Biochemist: The target is a Bacillales protein with a CDI immunity protein domain: MLIDKQPVIQDFFSFLKSDLLDVLECLSNGEPWQDHMMGYELPEHSEENEFKEGIMIFINTSSYNEIIMKSTDFYDCLKEICVEFIGENPEQKDQVNLLIDKIKVVLNL

The starting binder is an antibody Fv, with heavy (HC) and light (LC) chains each numbered sequentially: VH: QVQLVQSGAEVKKPGASVKVSCKASGYTFKSYRIHWVRQAPGQGLEWMGYIIVVNGETKYNEKFKGKATMTSDTSASTAYMELSSLRSDDTAVYYCARGLRRTYVFAYWGQGTTVTVSS VL: DIVMTQSPSTLSASVGDRVTITCKASQSINNHLAWYQQKPGKAPKLLISDASKLQSGVPSRFSGSGSGTEFTLTISSLQPDDFATYFCQQYGEDPLTFGQGTKLEIK

Where do they meet?

Structural biologist: The HC loops cover target residues Glu31 to His36, the acidic Glu41, Glu47 and Glu66, and the aromatic Phe51, Phe58 and Tyr64. Every structure and outcome here is a computed prediction, not a laboratory measurement.

Biochemist: Call the best design so far the parent. Take HC R101G with LC E93S. Arg101 meets target Phe51 and Glu66; Glu93 has no steady partner. Which binds more tightly, variant or parent?

Structural biologist: The parent, by a wide predicted margin. The variant cannot be placed reliably. Losing arginine's packing and salt bridge may matter, but the mutations aren't separated.

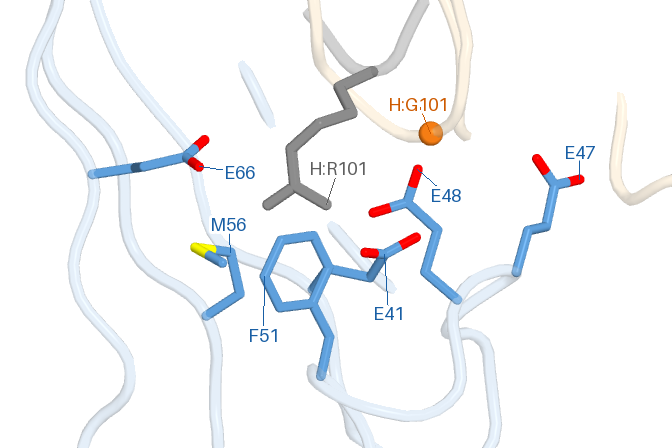
HC R101G near target Phe51 and Glu66, with the old side chain gray, the new orange and target residues blue. Here and below, any dashes link polar atoms that lie close in one sampled model; the description keeps to bonds found in a majority of the models.

Biochemist: HC Ser31 touches target Pro32 and Gln34, and HC Arg33 hydrogen-bonds to target Gln34, Asp35 and His36. Does S31E with R33K enhance affinity?

Structural biologist: No, predicted affinity is greatly diminished, and the pose is uncertain. Glutamate may fit poorly against this acidic surface, or lysine may miss arginine's hydrogen bonds.

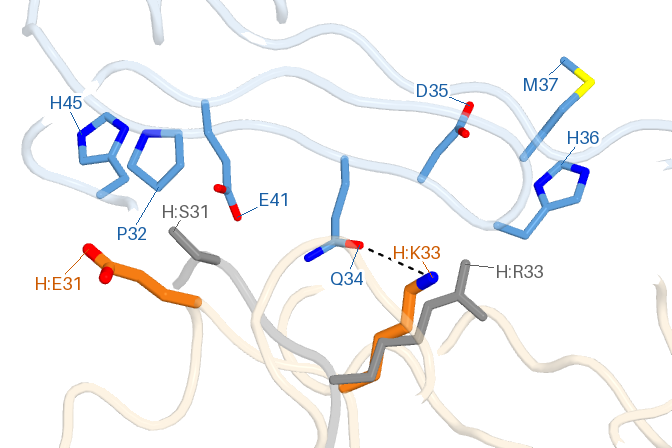
HC S31E and R33K near target Pro32, Gln34 and His36.

Biochemist: HC Y32F removes the hydroxyl from a tyrosine hydrogen-bonded to target Glu47, and HC R101S removes the salt bridge to target Glu66. Together, do they destabilize association?

Structural biologist: Yes, the modelled association is less stable. Phe32 only grazes target Gln34 and Glu47, and Ser101 target Glu41. Either lost interaction could be responsible.

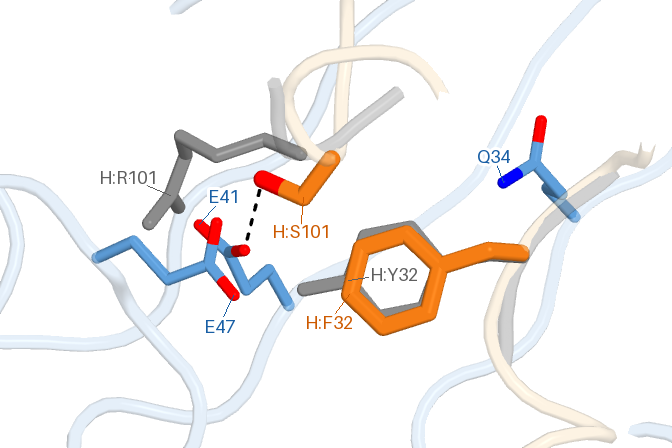
HC Y32F and R101S near target Gln34, Glu41 and Glu47, with the old binder laid onto the new pose.

Biochemist: HC Y32H with R33E changes the partners of target Glu47 and Gln34 to His36. True or false: this favors binding.

Structural biologist: False; predicted binding is about unchanged. Both new residues barely reach the target, and HC Tyr50 loses target His36. New contacts may compensate, including HC Arg101 with target Glu48 and HC Arg102 with target Gln34.

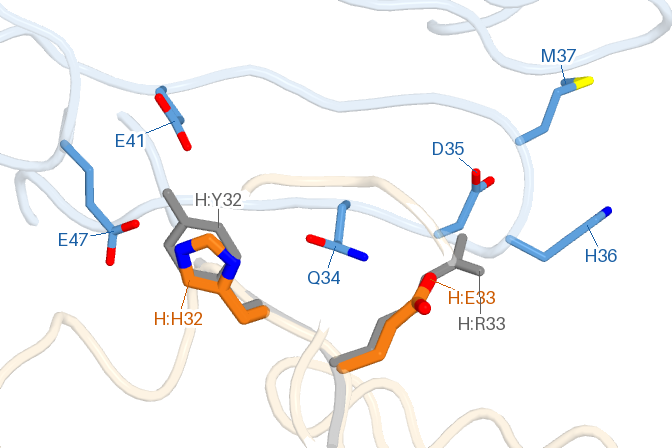
HC Y32H and R33E near target Gln34, His36 and Glu47.

Biochemist: HC Ile52 lies against target Gln34 to His36, and HC Arg101 against target Phe51. Does I52L with R101H bring stronger binding?

Structural biologist: No, computed binding matches the parent. Leu52 packs as before. His101 loses the salt bridge but keeps target Phe51 and hydrogen-bonds to target Glu48, plausibly an even trade.

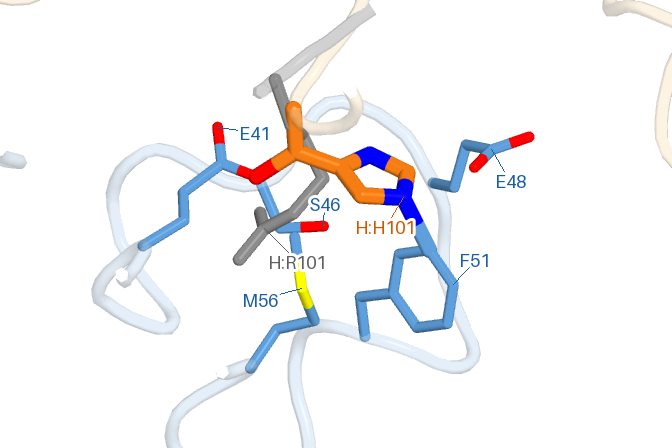
HC R101H near target Glu48 and Phe51, with the old binder laid onto the new pose.

Biochemist: LC His32 has no consistent target contact. Does H32E push affinity up or down?

Structural biologist: Neither, the prediction suggests. Glu32 merely brushes target Tyr64, probably too lightly to matter. The starting design remains the parent.

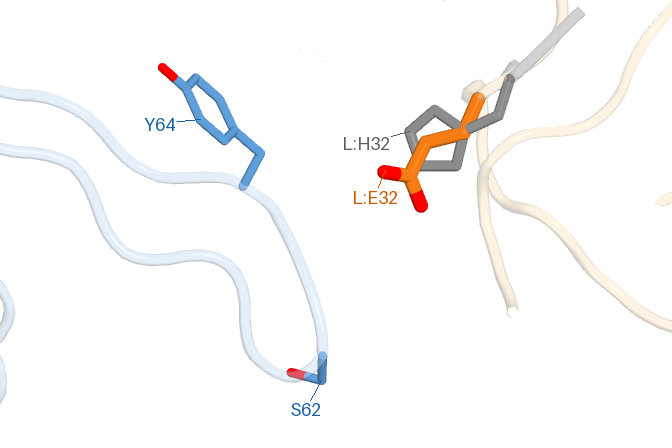
LC H32E near target Ser62 and Tyr64.

Biochemist: Now pair LC H32E with HC S31A. Ser31 rests on target Pro32, its backbone hydrogen-bonded to target Gln34. Which binds more tightly, variant or parent?

Structural biologist: The variant is predicted to, so both mutations carry forward. Ala31 keeps those contacts, and HC Lys30 gains packing against target Glu31. Since H32E alone changes little, alanine probably helps, perhaps because its small nonpolar side chain suits proline, though a joint effect is possible.

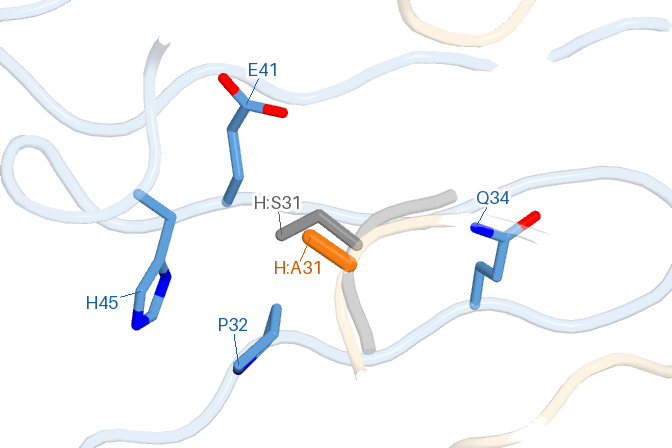
HC S31A near target Pro32 and Gln34.

Biochemist: HC Val53 makes no steady contact with the target. Does V53I enhance affinity?

Structural biologist: No, predicted affinity is comparable. Ile53 also stays off the target, and HC Lys30 and Tyr32 lose some packing at no apparent cost.

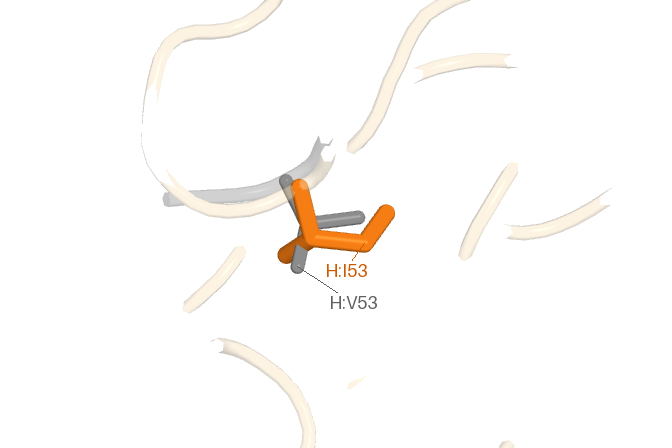
HC V53I, with no target residue close enough to draw.

Biochemist: HC Lys30 forms a salt bridge with target Glu31, and both it and HC Ala31 touch target Pro32. Does K30M with A31L make association less stable?

Structural biologist: Yes, far less stable in the model, with no dependable pose. The lost charge, crowding by leucine, or both could explain it.

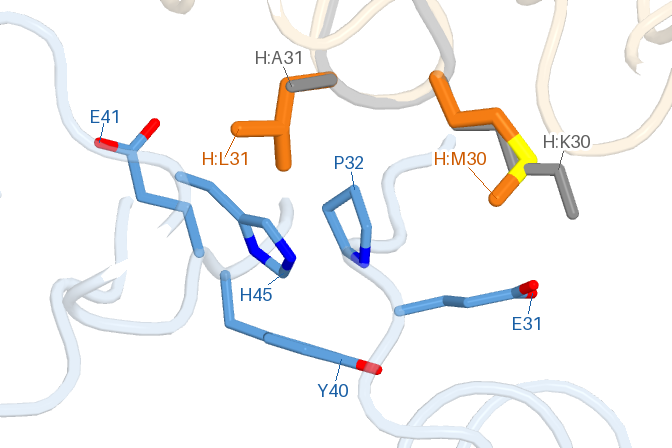
HC K30M and A31L near target Glu31 and Pro32, with the variant laid onto the parent's pose.

Biochemist: HC K30T alone replaces that partner of target Glu31. True or false: it favors binding.

Structural biologist: False; it is expected to disfavor binding strongly, and again no clear pose emerges. This isolates Lys30, whose reach and positive charge likely anchor the loop to the target.

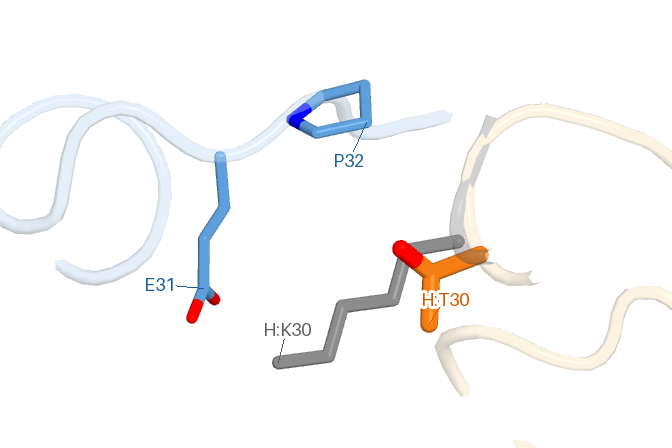
HC K30T near target Glu31 and Pro32.

Biochemist: HC Thr28 sits against target Pro32 and His45. Does T28L bring stronger binding?

Structural biologist: No, modelled binding matches the parent. Leucine touches the same residues, so extra nonpolar bulk seems tolerated but unrewarded.

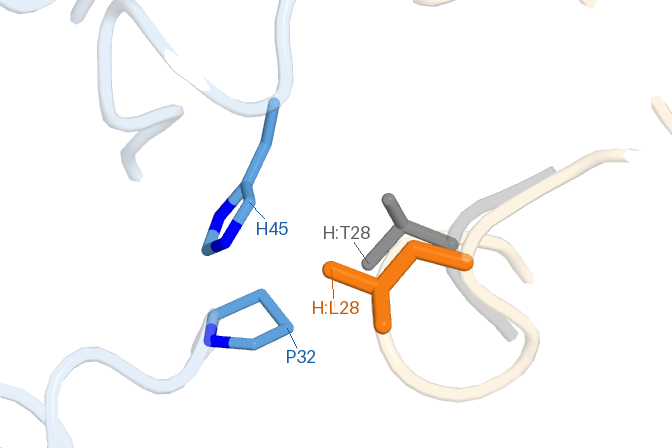
HC T28L near target Pro32 and His45.

Biochemist: In this parent, HC Arg101 pairs with target Glu48 and Glu66 and leans on target Phe51. Does R101D move affinity up or down?

Structural biologist: Down, by prediction. Asp101 loses those contacts and only skims target Tyr64. A short, negative side chain probably suits these glutamates poorly.

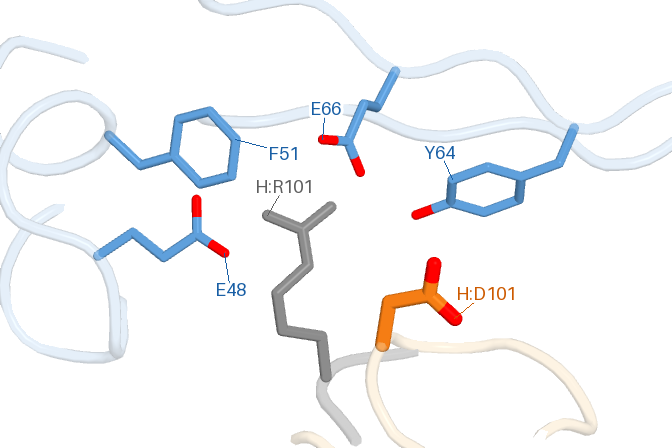
HC R101D near target Glu48, Phe51, Tyr64 and Glu66.

Biochemist: HC Arg102 forms salt bridges with target Glu41 and Glu66 and touches target Phe58. Which binds more tightly, R102N or the parent?

Structural biologist: R102N, in the prediction, and it becomes the parent. Asn102 keeps target Phe58 and hydrogen-bonds to target Gln34 and Glu41, while HC Tyr32 gains packing against that glutamate. Fit and hydrogen bonding may matter more here than charge.

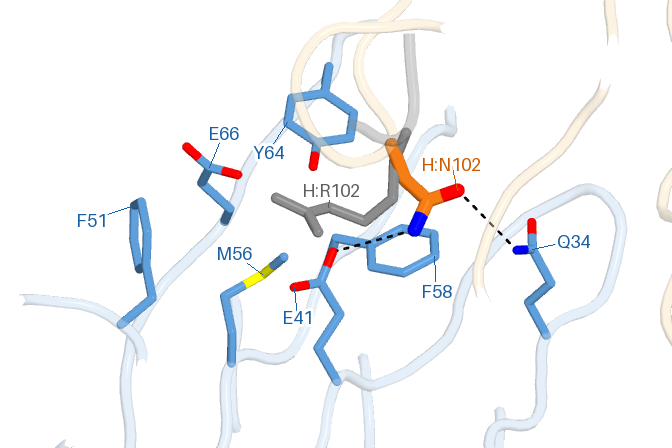
HC R102N near target Gln34, Glu41, Phe58 and Glu66.

Biochemist: HC Asn55 hydrogen-bonds to the backbone of target Gln34, and HC Arg98 pairs with target Glu47. Does N55S with R98S enhance affinity?

Structural biologist: No, computed affinity falls sharply, and the binder's placement is unresolved. Serine cannot replace the salt bridge, a plausible cause, though either mutation could contribute.

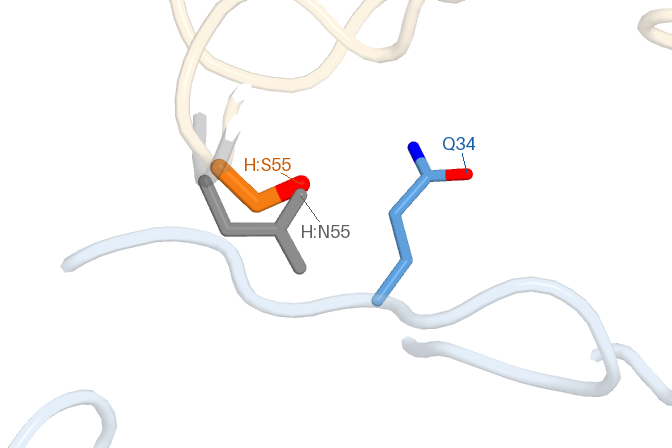
HC N55S near target Gln34, with the variant laid onto the parent's pose.

Biochemist: HC Glu57 hydrogen-bonds to target His36, and HC Asn102 to target Gln34 and Glu41. Does E57D with N102H make association less stable?

Structural biologist: No, predicted association becomes far more stable, and both mutations are kept. His102 hydrogen-bonds to target Glu41 and nestles against it, Phe58 and Tyr64, while its backbone bonds to target Asn60. The shorter Asp57 scarcely reaches target His36. A polar ring may suit this acidic, aromatic patch, but neither mutation is isolated.

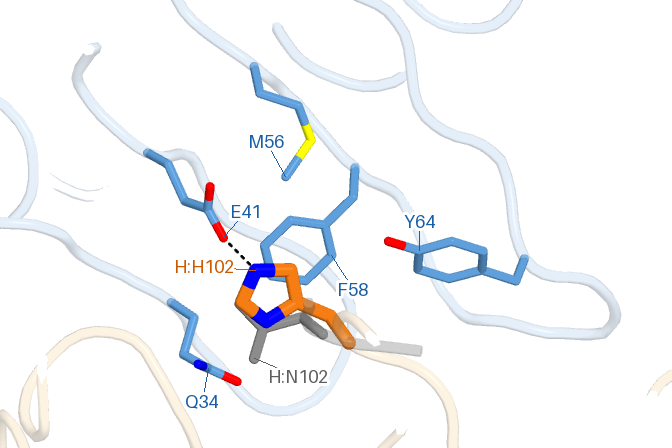
HC N102H near target Glu41, Phe58 and Tyr64.

Biochemist: HC Thr28 now rests on target His45. True or false: T28D favors binding.

Structural biologist: False; it is predicted to disfavor binding. Asp28 still touches that histidine, so the contacts don't explain the drop. Repulsion from nearby target Glu44 is possible, and would fit with uncharged leucine being tolerated.

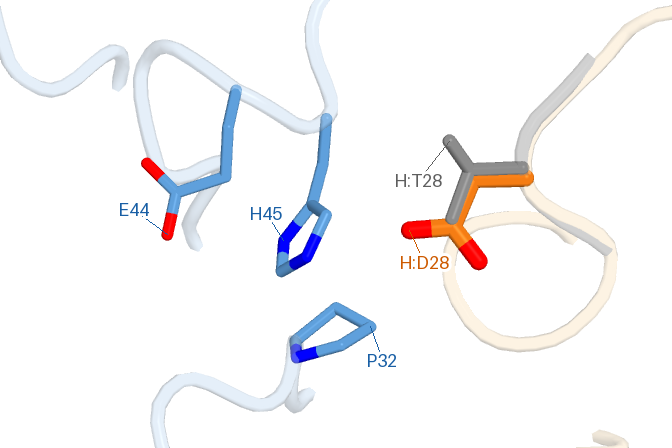
HC T28D near target Pro32, Glu44 and His45.

Biochemist: Which design is best overall?

Structural biologist: The one carrying HC S31A, E57D and R102H with LC H32E, predicted to bind far better than the start: VH: QVQLVQSGAEVKKPGASVKVSCKASGYTFKAYRIHWVRQAPGQGLEWMGYIIVVNGDTKYNEKFKGKATMTSDTSASTAYMELSSLRSDDTAVYYCARGLRHTYVFAYWGQGTTVTVSS VL: DIVMTQSPSTLSASVGDRVTITCKASQSINNELAWYQQKPGKAPKLLISDASKLQSGVPSRFSGSGSGTEFTLTISSLQPDDFATYFCQQYGEDPLTFGQGTKLEIK

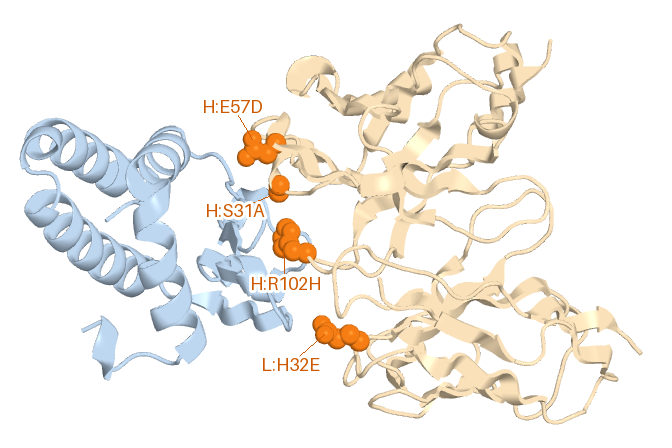
The final complex, with the target pale blue, the binder pale orange and side chains that differ from the start as orange spheres.

Biochemist: What does this target want from a binder?

Structural biologist: The predictions favor an HC-led interface with selectively placed positive charges: Lys30 at target Glu31, Arg101 at target Glu66 and Phe51, and probably Arg98 at target Glu47. Histidine can apparently stand in at HC 101. At HC 102, asparagine improves on arginine, and histidine, alongside HC E57D, fares best, combining hydrogen bonding with aromatic packing. Small alanine seems to suit HC 31, beside target Pro32.

HC Tyr32, Arg33 and Ile52 also line the interface but tolerate some paired substitutions. The predictions argue against replacing HC Lys30, putting aspartate at HC 28 or 101 and, less certainly, using larger residues at HC 31 or very small ones at HC 98 and 101.